# Nanobody design against a stress responsive alpha/beta barrel protein

A methionine near the end of a helix lay in the middle of the binding site on this target, a stress responsive alpha/beta barrel protein from Burkholderiales. The binder was a 119-residue nanobody. All structures and binding effects here are computed predictions and may be mistaken.

Target sequence: MFSHTVLLKFTRSDEDFFKQIRDYTERMRAECDGVKELHFVQNESSRSSGFTHGFITSFVDEAAHDRYQNVPVHIELKQYMMPHVSDLVVLDSTIS

Starting nanobody: QVQLQESGGGLVQAGGSLRLSCAASGITSSLYNMAWYRQTPGKQRERIAIILDDGSTEYVDSVKGRFTISRDDAKNTMYLQMNSLIPEDTAVYYCNLINLGYPDWGIFWGRGTQVTVSS

Folding the sequences together gives this model.
Amino acid sequence: MFSHTVLLKFTRSDEDFFKQIRDYTERMRAECDGVKELHFVQNESSRSSGFTHGFITSFVDEAAHDRYQNVPVHIELKQYMMPHVSDLVVLDSTIS
Amino acid sequence: QVQLQESGGGLVQAGGSLRLSCAASGITSSLYNMAWYRQTPGKQRERIAIILDDGSTEYVDSVKGRFTISRDDAKNTMYLQMNSLIPEDTAVYYCNLINLGYPDWGIFWGRGTQVTVSS
């Protein structure tokens, strides 16, 4: 199993923005093979270091993660949201 | 890995012009956005201009009509043309790159270049 977790600092907080991101995640679930989990979540911790949201994703293997990273809908999501991201951190791990 | 190098900062009189450059290395495609931020002492960095991978641009009101962001994808270099400079434009200017391409997607920063506008 390959785990891919992304924490993001968004500079927008309006619901229309987050709804569009959730719509992209629905499309990614429908269009990507080998996705085990795909969640867009708000950070509920008081120890967030300013990271407002995250993507919690897991894949059957690293090859499925590589395909996910290159699907057109994922590129569209990044084009939409990344202008409104001031920082991010990624944790990628193979979990056996 | 992506590395950024700013150039073109310096001292200029009010009403003058400067052109900042930011050269990116470690980039294998044009699938990235770039932006200019600036920071004065004691204040947070603010984004003043962004250029997306499709060439579209956005500016904050304080620089609209005076500053122009552009990119040369053949050189992986972004520019900021700053015209009609005023003392309030004095700041450290930072290059920012958002790499959308896999595997090294993420957010990257240059070290900054000082711009000083004297009256």

Numbering runs sequentially along each chain, without an antibody scheme. The nanobody's CDR3 loop surrounded that methionine, the target's Met82, while CDR1 and CDR2 reached the same helix and the loop after it. Each trial altered the nanobody and was compared with the baseline, the best design up to that point.

## 1. Leu100→Gly

Leu100 in CDR3 packed against the target's Lys78, Gln79 and Met82, and made a backbone hydrogen bond with Lys78. The predicted verdict on Leu100→Gly was greatly reduced binding. No reliable pose emerged. Glycine probably left the helix face uncovered and loosened the loop.

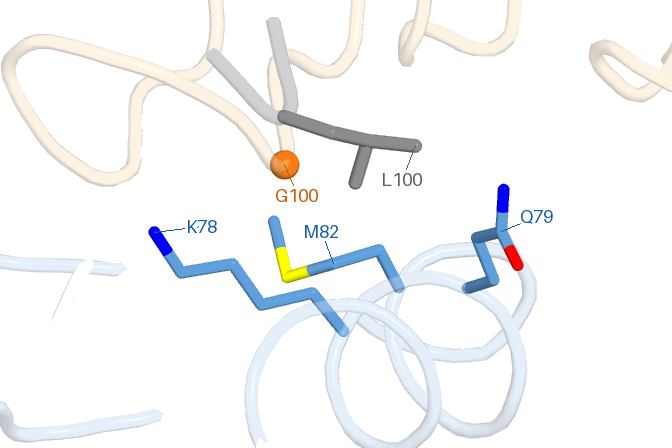
Leu100→Gly beside the target's Lys78, Gln79 and Met82, with the old side chain gray, the new one orange and target residues blue. Only one of the repeated predictions is pictured each time, with dashes for its possible hydrogen bonds; the discussion ignores those that don't recur across predictions.

## 2. Tyr102→Gln + Gly106→Ile

Tyr102 lay against the target's His65, Asp66 and Gln69 and hydrogen-bonded to Asp66, while Gly106 grazed the target's Leu88. The model predicted severely impaired binding. The complex could not be placed with confidence, and either the lost ring or the added bulk could have been responsible.

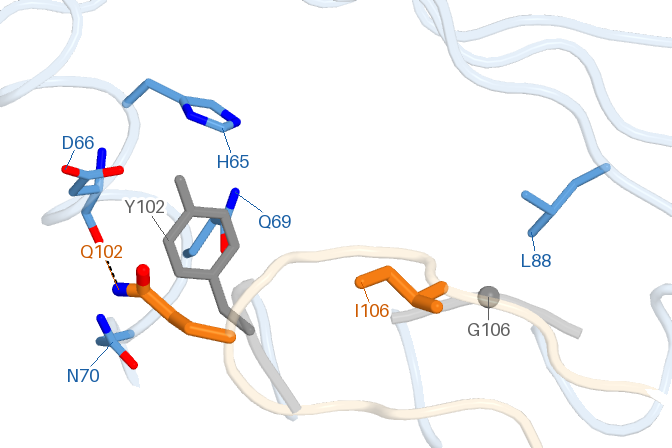
Tyr102→Gln + Gly106→Ile near the target's His65, Asp66, Gln69 and Leu88.

## 3. Ile98→Arg + Trp105→Leu

Ile98 rested on the target's Met82 and Pro83, and Trp105 on its Val6, Lys78, Met82 and Leu88. In simulations, the variant was predicted to bind far less favorably than the baseline. Its pose was uncertain. Both substitutions disturbed largely nonpolar packing around Met82, and their effects could not be separated.

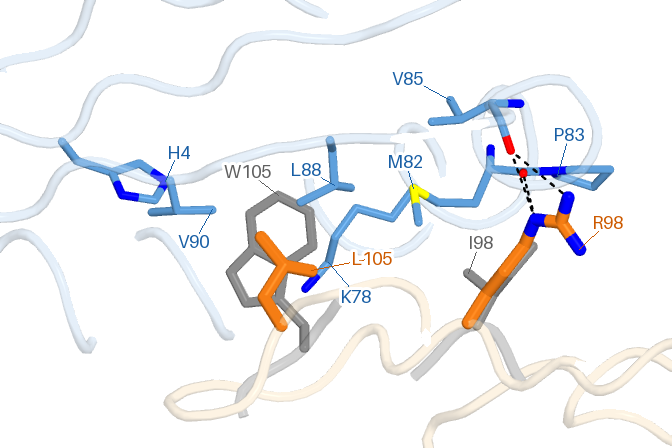
Ile98→Arg + Trp105→Leu near the target's Lys78, Met82, Pro83 and Leu88.

## 4. Asn33→Gln + Tyr102→His

Asn33 in CDR1 had no lasting target contact, and Tyr102 sat against the target's His65, Asp66 and Gln69. The pair appeared to improve predicted binding and became the baseline. The longer Gln33 reached the target's Pro83. His102 lost His65 but still packed on Gln69 and hydrogen-bonded to Asp66, as a ring bearing a donor can. Either substitution may have supplied the gain.

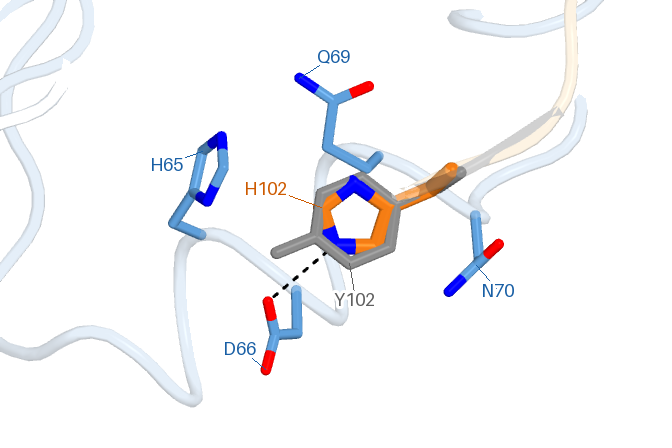
Tyr102→His beside the target's His65, Asp66 and Gln69.

## 5. Trp105→Phe

Trp105 covered the target's Val6, Lys78, Met82 and Leu88. The computed verdict was improved binding, and Phe105 was carried forward. It gave up Val6 but kept the others. The smaller ring may have fitted more comfortably between helix and strand, though the contacts alone did not explain the gain.

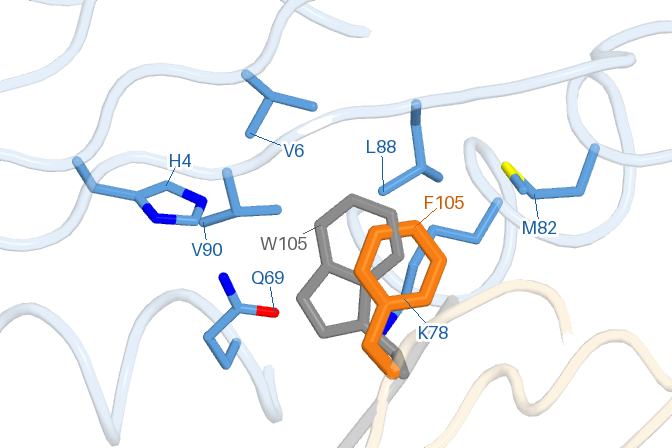
Trp105→Phe among the target's Val6, Lys78, Met82 and Leu88.

## 6. Gly101→Thr

Gly101 only brushed the target's Lys78. Modelling gave sharply impaired binding, without a dependable pose. With so little contact to lose, the likelier cause was loop shape, since glycine permits backbone angles that branched threonine resists.

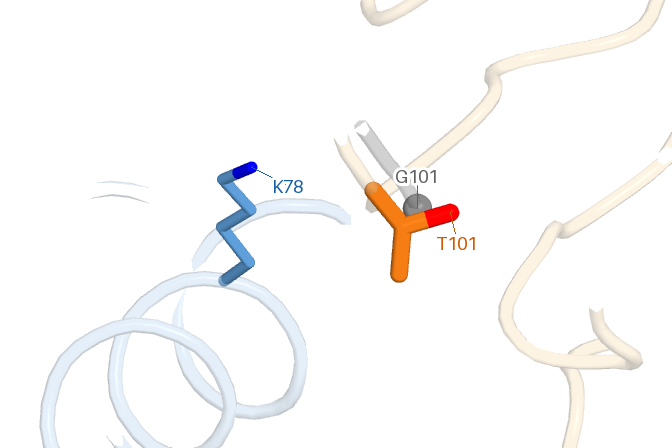
Gly101→Thr next to the target's Lys78.

## 7. His102→Tyr + Phe105→Leu

His102 engaged the target's Asp66 and Gln69, and Phe105 its Lys78, Met82 and Leu88. The variant was computed to bind less favorably than the baseline. Tyr102 regained the target's His65, and the nanobody's Ile107 picked up the target's Ser86, but Leu105 retained only Met82. Leucine may have been too small to span the patch, although it was not tested alone.

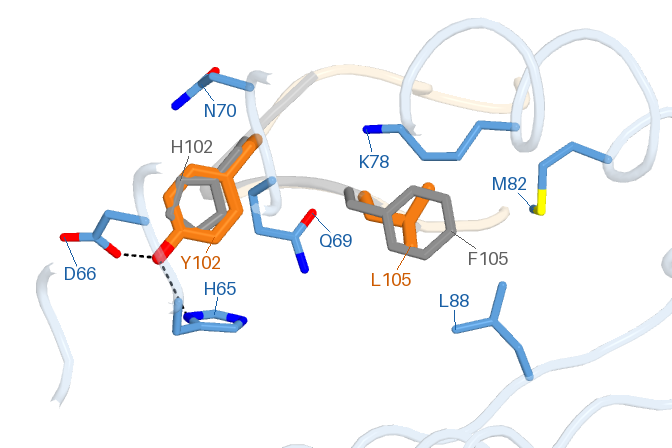
His102→Tyr + Phe105→Leu near the target's Asp66, Gln69, Lys78, Met82 and Leu88.

## 8. Asp53→Ile

Asp53 in CDR2 hydrogen-bonded to and packed against the target's Gln79. Isoleucine appeared to impair predicted binding greatly. It merely skimmed the target's Ile75 and Gln79, and the nanobody's Leu31 and Gln33 came away from Ile75 and Pro83, respectively. A hydrocarbon side chain cannot replace the hydrogen bond, which may have steadied this side of the interface.

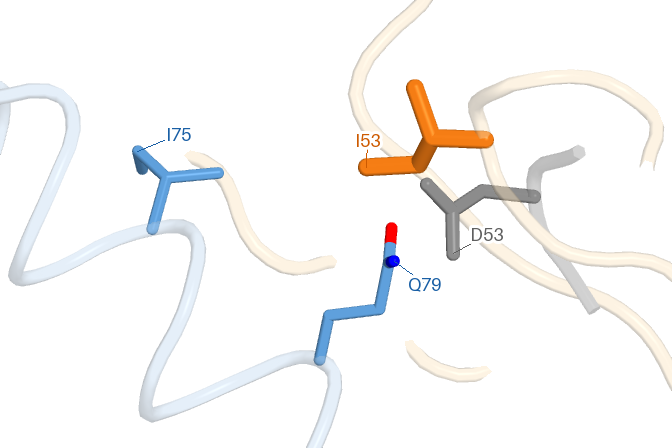
Asp53→Ile beside the target's Ile75 and Gln79.

## 9. Asp53→Val

Asp53, with its hydrogen bond to the target's Gln79, was next exchanged for valine. The predicted verdict was much weaker binding. Val53 hardly reached Gln79. The neighboring contacts survived this time, which pointed to the lost Gln79 interaction as the shared problem.

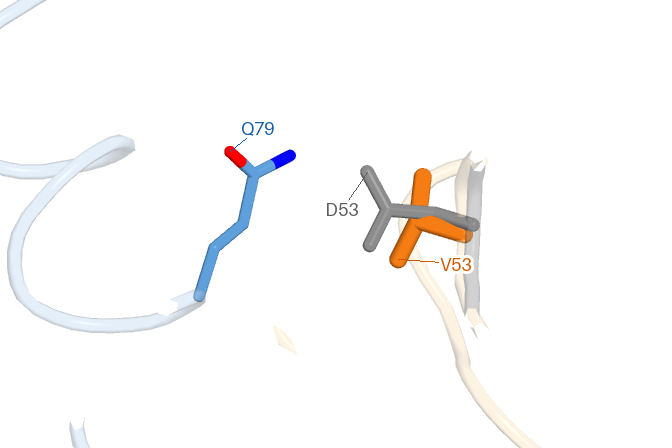
Asp53→Val beside the target's Gln79.

## 10. Leu31→Phe

Leu31 in CDR1 leaned on the target's Ile75. The model predicted heavily impaired binding and settled on no trustworthy pose. Phenylalanine is also hydrophobic, so its larger, more rigid shape may have been the difficulty.

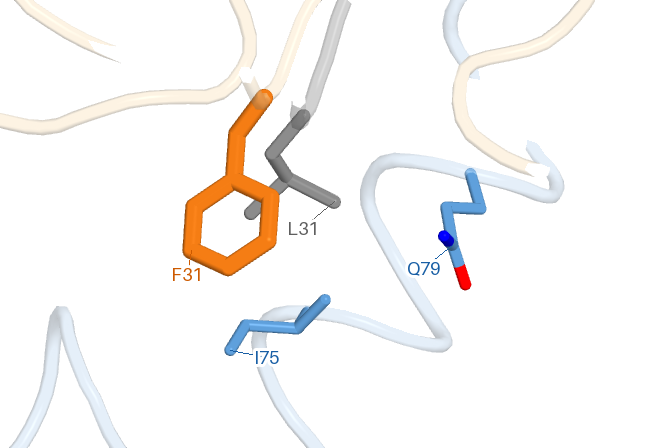
Leu31→Phe near the target's Ile75 and Gln79.

## 11. Ile98→Lys

In the baseline, Ile98 packed against the target's Met82. In simulations, the lysine variant was predicted to bind more favorably, and it became the baseline. Lys98 kept that packing and added hydrogen bonds to the backbone of the target's Met82 and Val85. Helix ends often expose carbonyl oxygens, and lysine's amine probably reached these while its carbon chain stayed against the methionine.

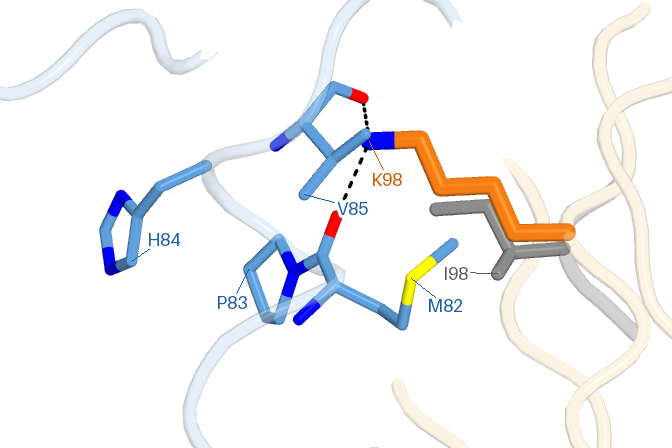
Ile98→Lys beside the target's Met82, Pro83, His84 and Val85.

## 12. Phe105→Asn + Ile107→Trp

Phe105 contacted the target's Lys78, Met82 and Leu88, and Ile107 its Met82, Val85, Asp87 and Leu88. The pair appeared to weaken modelled binding drastically. No convincing pose was found. Polar asparagine may have suited the greasy patch poorly, or tryptophan may have crowded the strand.

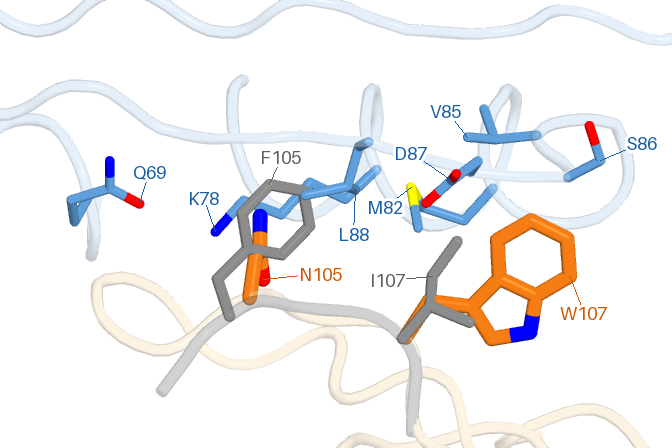
Phe105→Asn + Ile107→Trp laid onto the earlier design's pose, near the target's Lys78, Met82, Val85 and Leu88.

## 13. Lys98→Tyr + Phe105→Trp

Lys98 bonded to the backbone of the target's Met82 and Val85, while Phe105 lay on its Lys78, Met82 and Leu88. The computed verdict was greatly reduced binding. Tyr98 packed on the target's Met82 and Pro83 without those bonds, and Trp105 reached its Val6 and Val90 but left Met82. Each substitution undid an earlier gain, so both plausibly contributed.

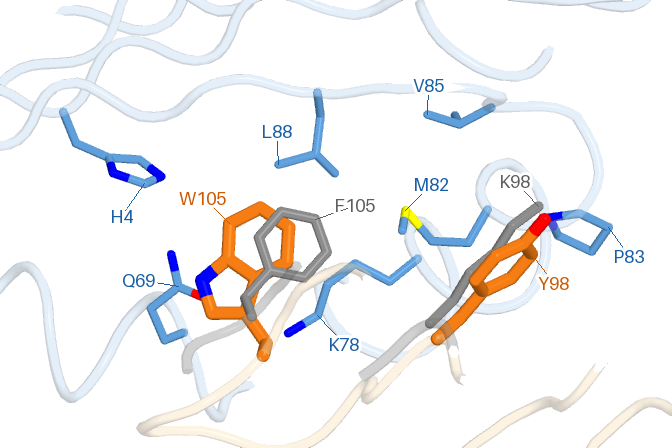
Lys98→Tyr + Phe105→Trp near the target's Lys78, Met82, Pro83, Val85 and Leu88.

## 14. Leu31→Phe + Asp53→Gly

Leu31 touched the target's Ile75, and Asp53 hydrogen-bonded to its Gln79. Modelling indicated strongly impaired binding. Phe31 packed on both Ile75 and Gln79, and the nanobody's Leu52 gained the target's Pro83, but Gly53 scarcely met Gln79. The extra packing apparently could not replace the hydrogen bond, and Phe31 had already fared poorly alone.

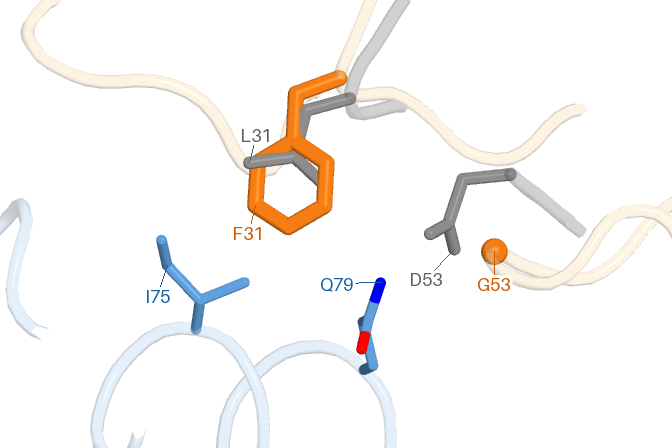
Leu31→Phe + Asp53→Gly beside the target's Ile75 and Gln79.

## 15. Leu52→Phe + Leu100→Asn

Leu52 in CDR2 lightly touched the target's Pro83, and Leu100 covered its Lys78, Gln79 and Met82. From the simulations, the variant was expected to bind far less favorably than the baseline. Its placement was unreliable. Losing leucine's nonpolar surface at position 100 would fit the glycine result, but Phe52 could not be ruled out.

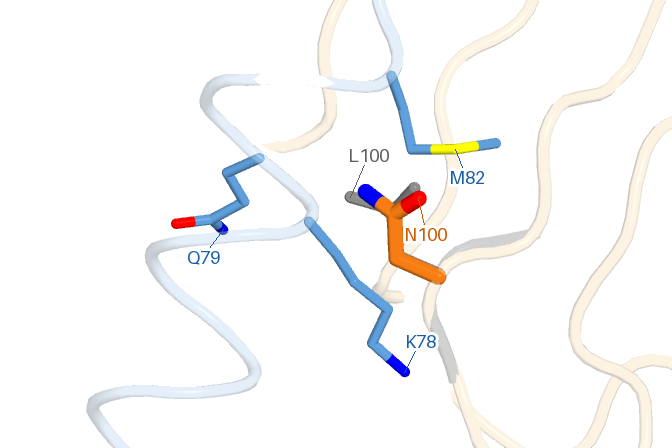
Leu100→Asn beside the target's Lys78, Gln79 and Met82.

## 16. Asp53→Asn + Leu100→Trp

Asp53 held the target's Gln79, and Leu100 lay along its Lys78, Gln79 and Met82. The pair appeared to impair predicted binding severely. Trp100 kept leucine's contacts, including the backbone bond, but Asn53 made only glancing contact with Gln79. The nanobody's Phe105 gained the target's Val90, while its Arg47 lost a backbone bond to the target's Pro83 and its Ile107 left Met82. Tryptophan's bulk may have shifted the pose, or the missing carboxylate may have sufficed.

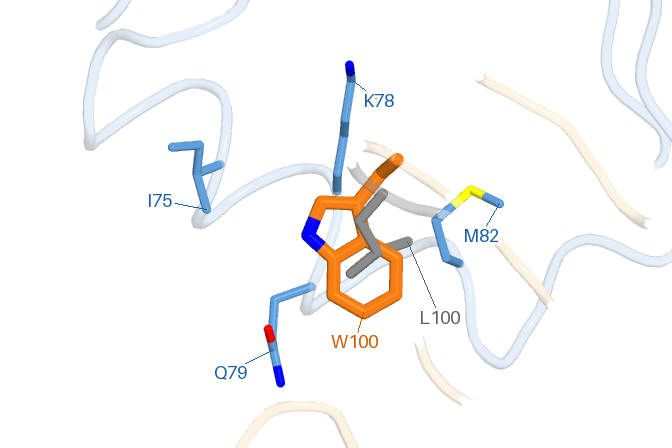
Leu100→Trp beside the target's Ile75, Lys78, Gln79 and Met82.

## 17. Leu100→Asp

Leu100, packed on the target's Lys78, Gln79 and Met82, was changed to aspartate alone. The predicted verdict was a large loss of binding. No credible pose resulted. Despite the positive charge of Lys78, this spot seemed to need nonpolar packing, and burying a carboxylate beside methionine is costly.

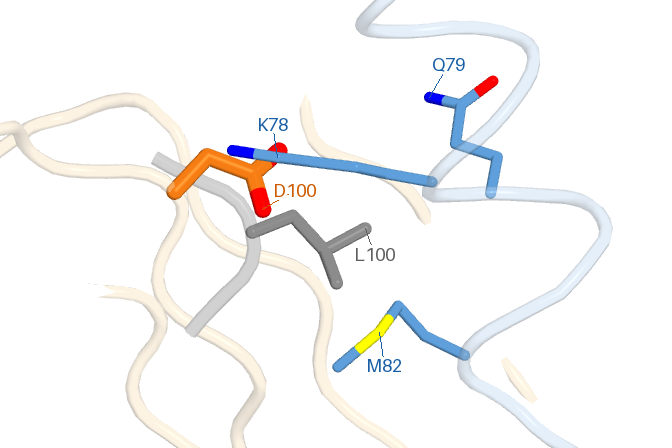
Leu100→Asp beside the target's Lys78, Gln79 and Met82.

## The resulting design

The best design came from trial 11 and carried Asn33→Gln + Ile98→Lys + Tyr102→His + Trp105→Phe. Its predicted binding was far better than the starting nanobody's, and its interface was modelled with confidence.

Final nanobody: QVQLQESGGGLVQAGGSLRLSCAASGITSSLYQMAWYRQTPGKQRERIAIILDDGSTEYVDSVKGRFTISRDDAKNTMYLQMNSLIPEDTAVYYCNLKNLGHPDFGIFWGRGTQVTVSS

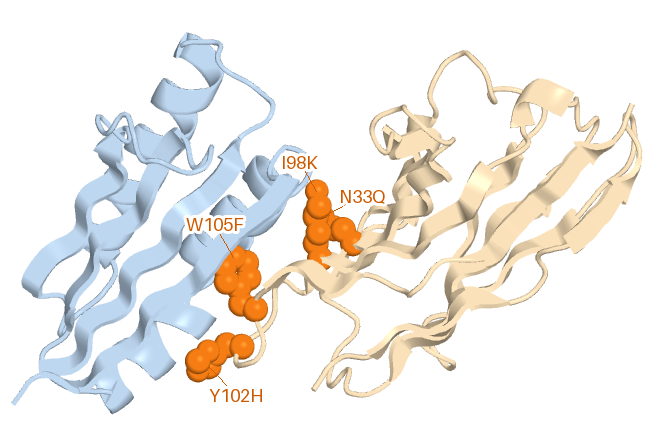
The final complex, with the target pale blue, the nanobody pale orange and side chains that differ from the start as orange spheres.

## What the target wants

The predictions favored nonpolar cover around the target's Met82, supplied by the nanobody's Leu100, Phe105 and Ile107. Position 100 did best with a medium-sized aliphatic side chain, and position 105 with phenylalanine spanning the target's Lys78, Met82 and Leu88.

Around that core, they favored well-placed polar groups on the nanobody: Lys98 for the target backbone at Met82 and Val85, Asp53 for the target's Gln79, and a hydrogen-bonding ring at 102 for its Asp66. The nanobody's Leu31 covered the target's Ile75, while its Gln33, Ile50 and framework Arg47 met the target's Pro83.

The predictions argued against glycine or aspartate at nanobody position 100, threonine in place of Gly101, phenylalanine at 31, and giving up Asp53. Bulky residues at 52, 98, 100, 106 and 107 also accompanied predicted losses, but only in pairs, so those warnings were less certain.